Minibinder design against an Lrp/AsnC family transcriptional regulator

The target was an Lrp/AsnC family transcriptional regulator from Actinomycetes.

Target sequence: MTRQSDSETPDSDPRHPAALDELDLRILAVLRDHGRISVPQLADAVHVSRATAYVRLRRLHELDVVRGFAAVVNPMRAGTPVGALVLVKSAQPGHRRWTRWKEQLEAIDAVEYAAMVAGDTDVLVLLRVKDHEELRRVLLEQIQDIDFVGSTQTLMILDELVNRPYVVPS

Starting binder: SKVRIEVTVKPDQSTKDVWDQYMAAAQKFLEENPGDEDATLDFTIRFPNGKTHEFSLRGLPPN

This is the structural model for those sequences.
């Protein structure tokens, strides 16, 4: 076991946050499986003092590594069994508008995930809806009205693996 | 075993009408291609503003 009482982050350039160390990664692994864990229990699980665990959790939040805590649900049983992947091609080229485009997509409740991607497609969107009528409204009345959207291809999800809420590097 | 359908939407036409056409085409496609994983349906909706919306469906695997 390394010297955890001396586990300060190295000094770093103020413009670049310090990299996560081994303790930080262990904390993230525990939180992945035990999101409601108490600070004392977390400290025990990663073999540090309560004070160290508290400081590390606060730092992970301040560095925007831990953004919050939420329940992980099964969409098939939580009222949104219809899933679709939407491949979006932009109406016009535009590299600086992605931040605004994220805001427009965030405004659509059915959008669970979106990413700007490389290739023939510009944006990938994951939708979760309760039925095909909601899918129609989201696709043809909400996504279609976004100004950056030129064309779309919708792929209905037939089955899926939901493995982990996030991956912890080793 | 590829099916392509294209529908052009009139300015006043309801998206529900076009959606109903898609749902009927998808149902027919699945009924006509049981267990044919290589069969595909591409259904394209063309809007008056030039935007398009495509739905892609593939045959289900055999039981």
């Amino acid at each position: 076991m390394t010297r955890q009482s001396d586990s300060e982050t190295p000094d770093s350039d103020p413009r670049h946050p310090a990299a996560l160390d081994e303790l930080d990664l262990r904390i993230l692994a525990v939180l992945r499986d035990h999101g409601r864990i108490s600070v004392p229990q977390l400290a025990d699980a990663v073999h540090v003092s309560r004070a160290t665990a508290y400081v590390r959790l606060r730092r992970l939040h301040e560095l925007d590594v831990v953004r919050g805590f939420a329940a992980v649900v099964n969409p098939m049983r939580a009222g949104t069994p219809v899933g679709a992947l939407v491949l979006v091609k932009s109406a016009q080229p535009g590299h600086r508008r992605w931040t605004r485009w994220k805001e427009q997509l965030e405004a659509i409740d059915a959008v669970e995930y979106a990413a700007m991607v490389a290739g023939d497609t510009d944006v990938l969107v994951l939708l979760r809806v309760k039925d095909h009528e909601e899918l129609r409204r989201v696709l043809l009345e909400q996504i279609q009205d976004i100004d950056f959207v030129g064309s779309t291809q919708t792929l209905m999800i037939l089955d899926e693996l939901v493995n982990r809420p996030y991956v912890v590097p080793s | 075993s590829k099916v392509r359908i294209e529908v052009t939407v009139k300015p006043d036409q309801s998206t529900k009408d076009v959606w109903d056409q898609y749902m009927a085409a998808a149902q027919k496609f699945l009924e006509e291609n049981p267990g044919d994983e290589d069969a595909t349906l591409d259904f394209t909706i063309r809007f008056p503003n030039g935007k398009t919306h495509e739905f892609s469906l593939r045959g289900l695997p055999p039981n």

All the structures and outcomes that follow were predicted by computer, and none was measured in an experiment.

1. The first design put Lys16Gln/Ser56Tyr into the starting binder, our initial reference, and computed binding stayed about level. In the binder's first helix, Lys16 had only grazed the target's Arg136, whereas Gln16 formed a hydrogen bond with it. On the binder's third strand, Ser56 had hydrogen-bonded to the target's Gln153 and to the backbone of Thr154. Tyr56 gave up those bonds and lay against the target's Leu155. Gains and losses may have cancelled, and neither mutation was kept.

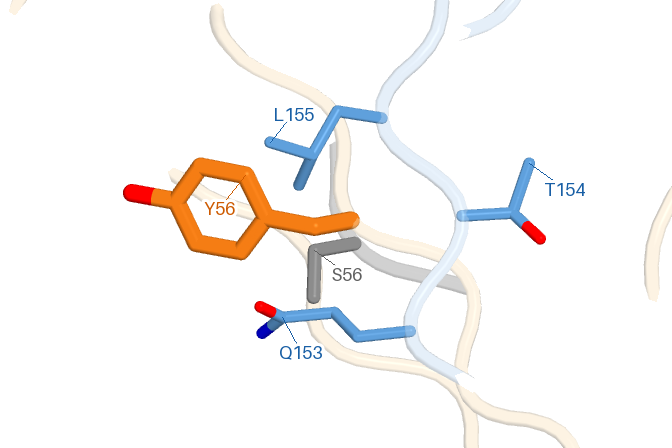
Ser56Tyr is shown beside the target's Gln153, Thr154 and Leu155, with the old side chain gray, the new one orange and target residues blue. Throughout, dashed lines are the polar contacts of just the one model drawn; some don't hold up in repeat predictions, and the text doesn't count them.

2. With Asn49Asp, computed binding went up. This binder loop position had made no lasting contact, and the aspartate only brushed the target's Gln144. Nearby, the binder's His53 settled against Gln144 while losing its contact with the target's Leu139 and its hydrogen bond to Thr154. A carboxylate can accept a hydrogen bond from a glutamine amide, but so light a touch did not clearly explain the gain. This design became the reference.

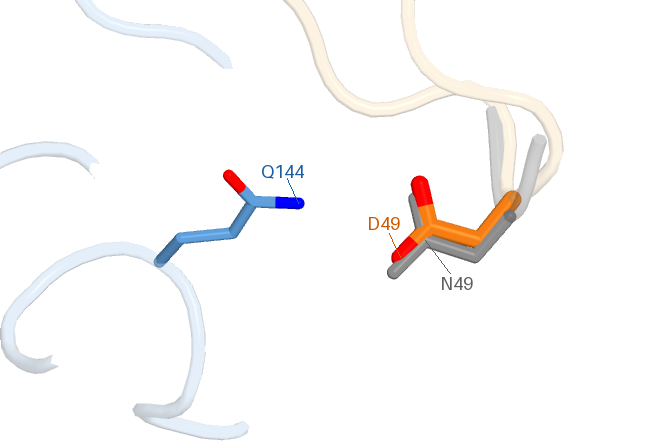
Asn49Asp is shown with the target's Gln144.

3. Leu60Ile made no appreciable difference to computed binding. Either side chain, in the binder's tail, rested against the target's Leu158, as one might expect of two similar hydrophobic residues. The binder's Pro62 and Asn63 also reached Leu158, while its His53 lost a hydrogen bond to the target's Gln144. The reference kept its leucine.

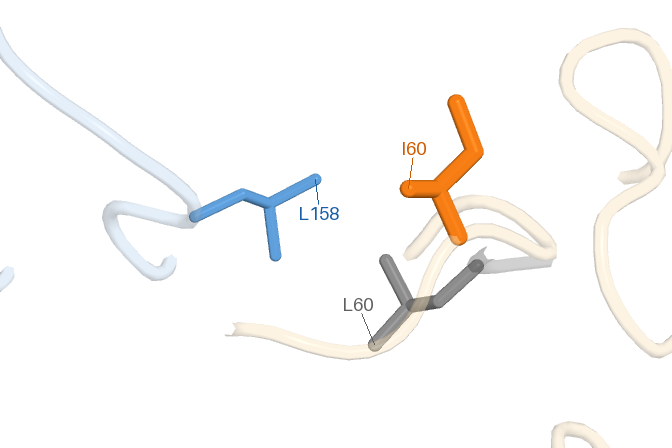
Leu60Ile is shown with the target's Leu158.

4. Next came Thr15Gln, and computed binding went down. In the binder's first helix, Thr15 had hydrogen-bonded to the target's Arg136 and touched Leu140. Threonine offers a hydroxyl and a methyl group close to the backbone, which probably suited that mixed polar and greasy spot better than a long, flexible glutamine. The mutant could not be placed reliably on the target, so this remained an inference. Thr15 stayed.

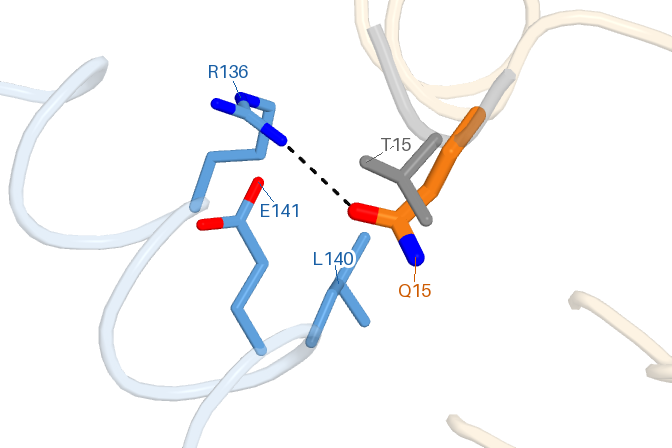
Thr15Gln is shown with the target's Arg136, Leu140 and Glu141.

5. Phe47Met/Thr52Ile sent computed binding sharply up. On the binder's second strand, Phe47 had touched the target's Leu140 and Gln144, while Met47 touched only Gln144. On the third strand, Ile52 kept threonine's backbone hydrogen bonds to the target's Gly150 and Thr152. Elsewhere, the binder's Asp49 gained a hydrogen bond to Gln144, its Trp19 gained one to the backbone of the target's His132, and its Lys16 came close to the like-charged Arg136. Flexible methionine may have let the interface settle, and isoleucine may have steadied the strand, but neither mutation was tried alone. Both went into the new reference.

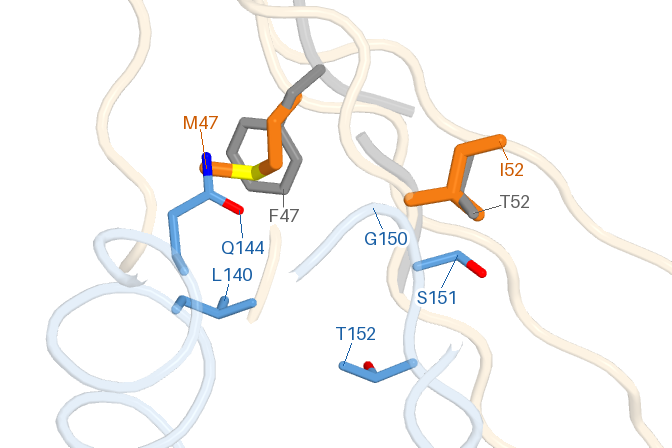
Thr52Ile and Phe47Met are shown with the target's Leu140, Gln144, Gly150, Ser151 and Thr152.

6. After Lys16Ser, computed binding was essentially unchanged. The binder's Lys16 had leaned on the target's Arg136, putting positive charges close together, and the short serine hardly reached it. Removing the repulsion also removed the packing, so perhaps these offset each other, or perhaps neither mattered much. The mutation was not carried forward.

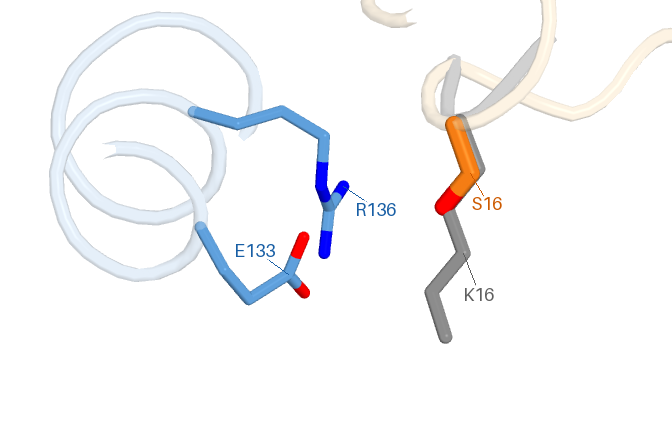
Lys16Ser is shown with the target's Glu133 and Arg136.

7. Lys16Ser/Phe55Leu also left computed binding about where it was. Ser16 again drew back from the target's Arg136. On the binder's third strand, Leu55 covered the target's Leu139 and Thr154 as the phenylalanine had. The binder's Ile45 picked up a contact with the target's Leu140, and its Trp19 stopped resting against His132. Since Lys16Ser alone had been neutral, position 55 apparently did not need an aromatic ring. The reference stood.

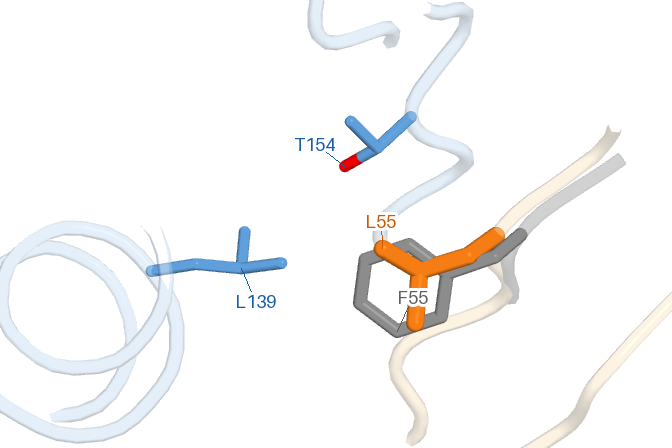
Phe55Leu is shown with the target's Leu139 and Thr154.

8. For Trp19Ala/Lys51Leu/His53Thr/Phe55Leu, computed binding went down steeply, and no trustworthy complex emerged. In the reference, the binder's Trp19 lay across the target's His132, Leu135 and Arg136. Its Lys51 donated hydrogen bonds to the backbone of the target's Gln144, Ile146 and Val149, and its His53 bonded to Gln144 and Thr152. Alanine lacks tryptophan's broad surface, leucine has no amine to donate, and threonine has less reach than histidine. Phe55Leu had already been tolerated, so suspicion fell on the other three, without singling one out. The design was discarded.

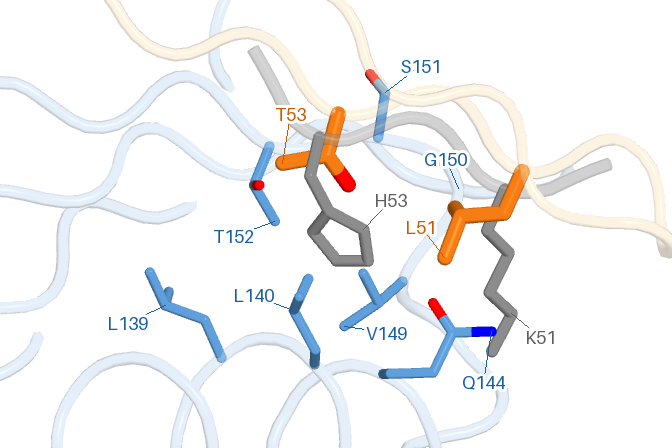
Lys51Leu and His53Thr are shown, with the variant laid onto the reference's pose, beside the target's Leu139, Leu140, Gln144 and Val149 through Thr152.

9. Computed binding held steady with Lys16Ser/Glu54Ile. The serine behaved as before. On the binder's third strand, Ile54 preserved glutamate's backbone hydrogen bonds to the target's Thr152 and Thr154, and still lay against Gln153. Exchanging a charged side chain for a hydrophobic one to so little effect suggested that this position worked mainly through its backbone. Neither mutation was adopted here.

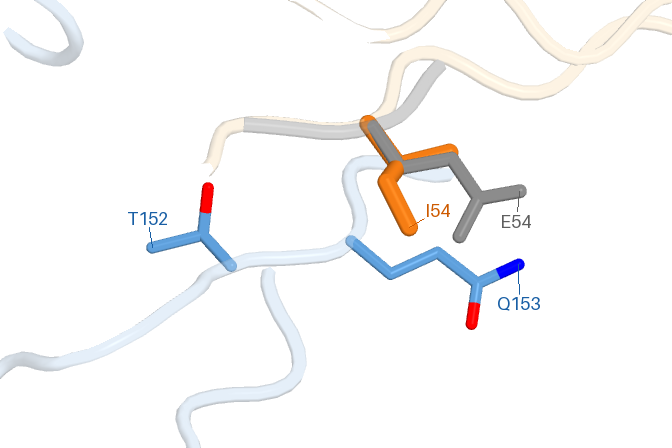
Glu54Ile is shown with the target's Thr152 and Gln153.

10. Asp49Gln/Lys51Ser brought computed binding down. The binder's Gln49 still hydrogen-bonded to the target's Gln144. Ser51, however, lost lysine's bonds to the backbone of the target's Gln144, Ile146 and Val149, and only skimmed that surface. The binder's His53 also lost its bond to Gln144, and its Lys16 moved off the target's Arg136. Backbone carbonyls at the end of a helix make good partners for a lysine amine, so the shortening at 51 was the likelier cause, though it was not isolated. The reference was retained.

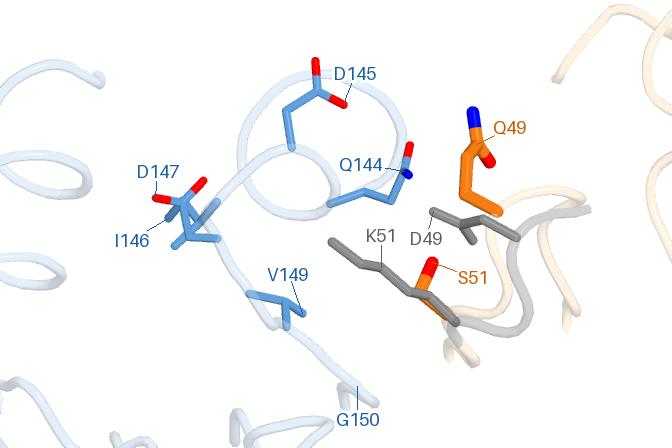
Lys51Ser and Asp49Gln are shown with the target's Gln144 through Asp147, Val149 and Gly150.

11. Under Asp49Glu/Lys51Arg/Phe55Tyr/Leu60Gln, computed binding went a long way down. The prediction gave no dependable arrangement from which to read new contacts. The binder kept its charges at 49 and 51, but on larger side chains that may have fitted poorly around the target's Gln144. The other mutations brought polar groups to positions that had faced the target's Leu139 and Leu158. Any of these could have contributed, and none was kept.

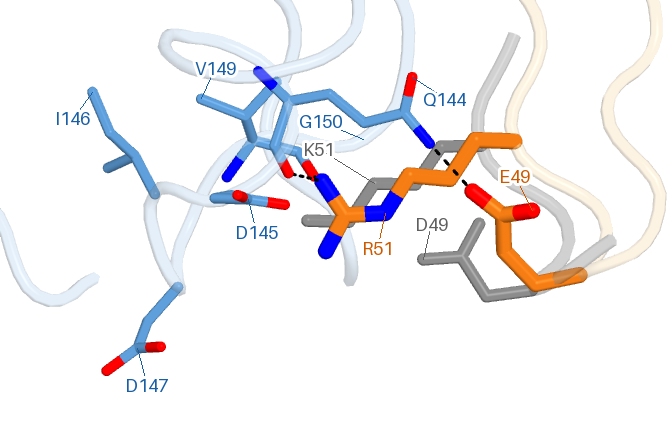
Lys51Arg and Asp49Glu are shown with the target's Gln144 through Asp147, Val149 and Gly150.

12. The combination Lys16Asp/Tyr22Leu/Asp49Asn/Ile52Thr took computed binding down. The binder's Asp16 formed a salt bridge with the target's Arg136, but also sat near the negatively charged Glu133. Position 22, in the binder's first helix, had no persistent contact either way. Asn49 kept the hydrogen bond to the target's Gln144, and Thr52 kept the backbone pairing. The contacts thus explained little, although the last two mutations undid changes from designs 2 and 5. A new salt bridge was not enough to carry this design, and it was dropped.

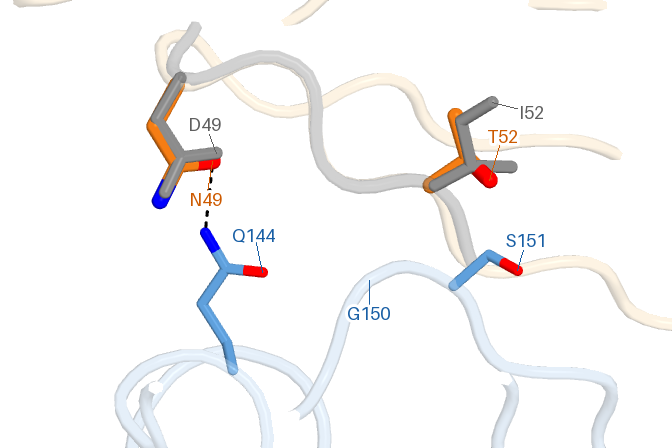
Ile52Thr and Asp49Asn are shown with the target's Gln144, Gly150 and Ser151.

13. With Phe55Glu/Leu60Met, computed binding went down heavily, and the binder found no convincing placement. Its Phe55 had covered the target's Leu139 and Thr154, and a glutamate there would press a charge against a largely nonpolar patch, at the cost of shedding its water. That seemed a more probable cause than methionine, which kept the binder's position 60 hydrophobic, but the two were not separated. The reference remained in place.

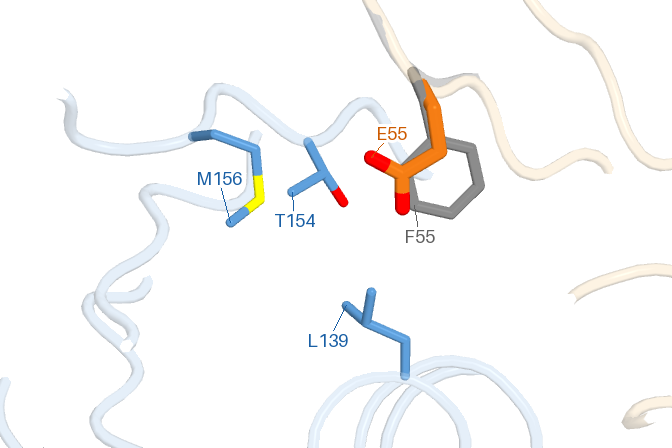
Phe55Glu is shown with the target's Leu139, Thr154 and Met156.

14. Thr8Asn/Leu60Ala barely moved computed binding. Position 8, on the binder's first strand, stayed clear of the target with either residue. Ala60 no longer reached the target's Leu158, and the binder's Ser56 lost its backbone bond to Thr154. Together with design 3, this suggested that the tail's hydrophobic contact contributed little. Both mutations were left behind.

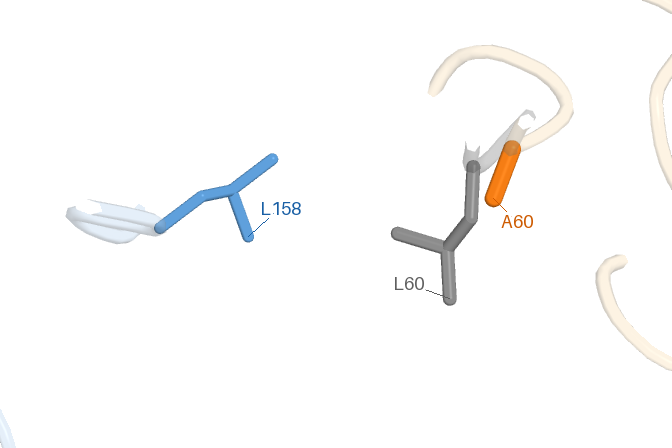
Leu60Ala is shown with the target's Leu158.

15. Computed binding went down with Val18Thr/Lys51Arg/Ile52Thr/Phe55Met. The binder's helical position 18 remained out of contact. Arg51 bonded to the backbone of the target's Gln144 and Val149 but missed Ile146. Thr52 traded its backbone bond with the target's Gly150 for bonds to Ser151, and Met55 made only glancing contact with Leu139 and Thr154. The binder's His53 and Glu54 gained contacts with the target's Thr152 and Gln153, respectively. The fit along the strand may have been poorer overall, but no single mutation could be blamed. The design was set aside.

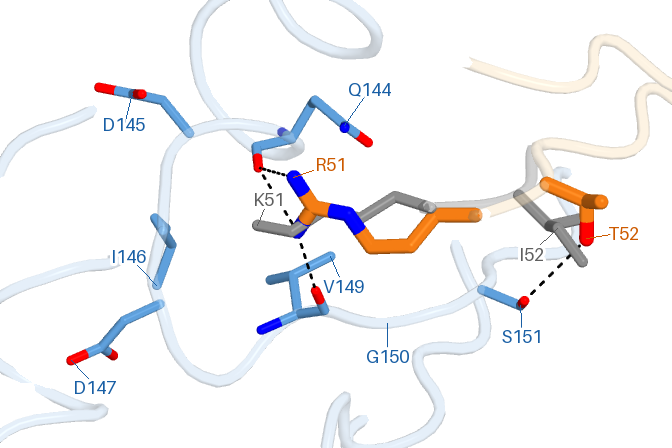
Lys51Arg and Ile52Thr are shown with the target's Gln144 through Asp147 and Val149 through Ser151.

16. Ser14Asp/Glu54Ile/Phe55Leu/Pro61Ser moved computed binding up. The binder's loop positions 14 and 61 had no lasting target contact before or after. Ile54 and Leu55 kept their predecessors' contacts, and the binder's Ile45 again met the target's Leu140, as in design 7. Each strand mutation had been neutral alongside Lys16Ser, so the gain may have come from combining them, or from the loop mutations acting on the binder's own shape or charge. The contacts did not settle the question. All four entered the new reference.

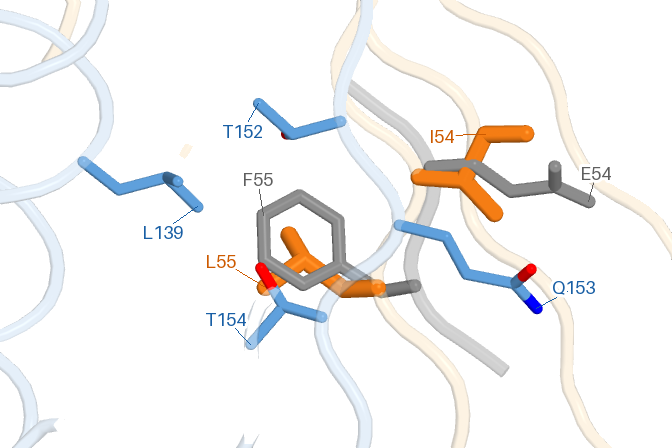
Glu54Ile and Phe55Leu are shown with the target's Leu139, Thr152, Gln153 and Thr154.

17. Tyr22Phe/Asp49Lys/Ile54Pro/Leu55Phe drove computed binding far down, leaving no credible model of the complex. The binder's Ile54 had paired through its backbone with the target's Thr152 and Thr154. Proline has no amide hydrogen to donate and distorts strands, which made it the natural suspect. However, Lys49 also reversed the charge beside the target's Gln144. The other mutations looked milder, since Tyr22 had scarcely reached the target's Met156 and Phe55 had served in earlier references. The design was not kept.

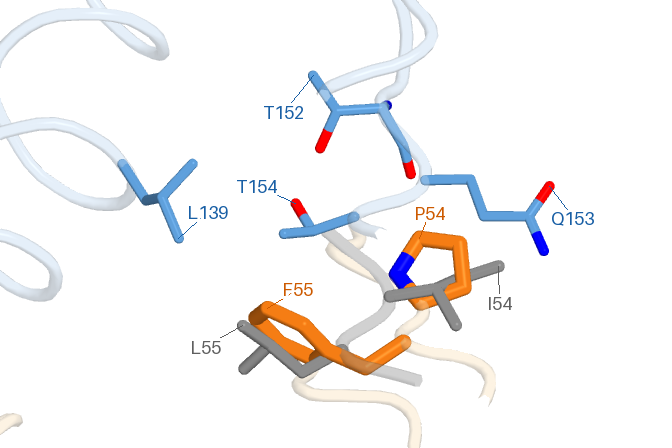
Ile54Pro and Leu55Phe are shown with the target's Leu139, Thr152, Gln153 and Thr154.

The best design overall was design 16, which differed from the start by Ser14Asp/Phe47Met/Asn49Asp/Thr52Ile/Glu54Ile/Phe55Leu/Pro61Ser. Its computed binding was far above that of the starting binder, and its interface was predicted with confidence.

Final binder: SKVRIEVTVKPDQDTKDVWDQYMAAAQKFLEENPGDEDATLDFTIRMPDGKIHILSLRGLSPN

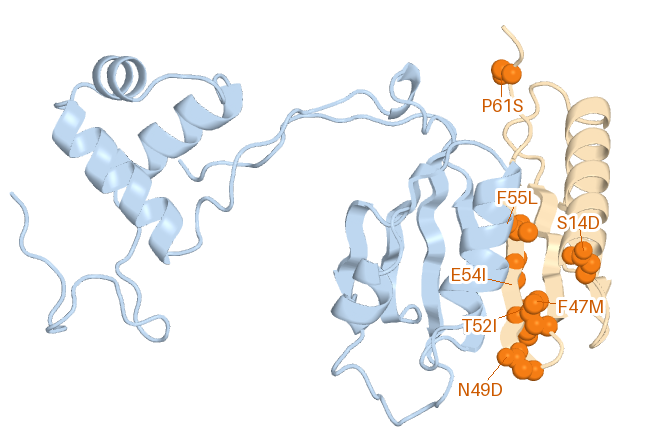
The whole final complex is shown with the target pale blue, the binder pale orange and the side chains that differ from the start as orange spheres.

For this target, the predictions favored a binder strand that paired with the target's Gly150, Thr152 and Thr154 through binder positions 52, 54 and 56. Isoleucine suited 52 and 54, though its own contribution was never isolated. Between them, the favored residues were His53, bonding to the target's Gln144 and Thr152, and a hydrophobic leucine or phenylalanine at 55, covering Leu139. At the start of the strand, Lys51 reached the target's backbone at Gln144, Ile146 and Val149, and every design that replaced it fared worse, always with other mutations present.

Against the target's helix, the predictions favored the binder's compact, polar Thr15 beside Arg136 and its broad Trp19 across His132, Leu135 and Arg136, with Met23 and Ile45 adding hydrophobic cover on His132 and Leu140. The binder's Met47 and Asp49 were the preferred neighbors for the target's Gln144, while positions 16 and 60 were forgiving. The predictions argued against glutamine at 15 and, on the evidence of combined mutations, against shrinking Trp19 or His53, putting a positive charge at 49 or a negative one at 55, or placing proline in the pairing strand.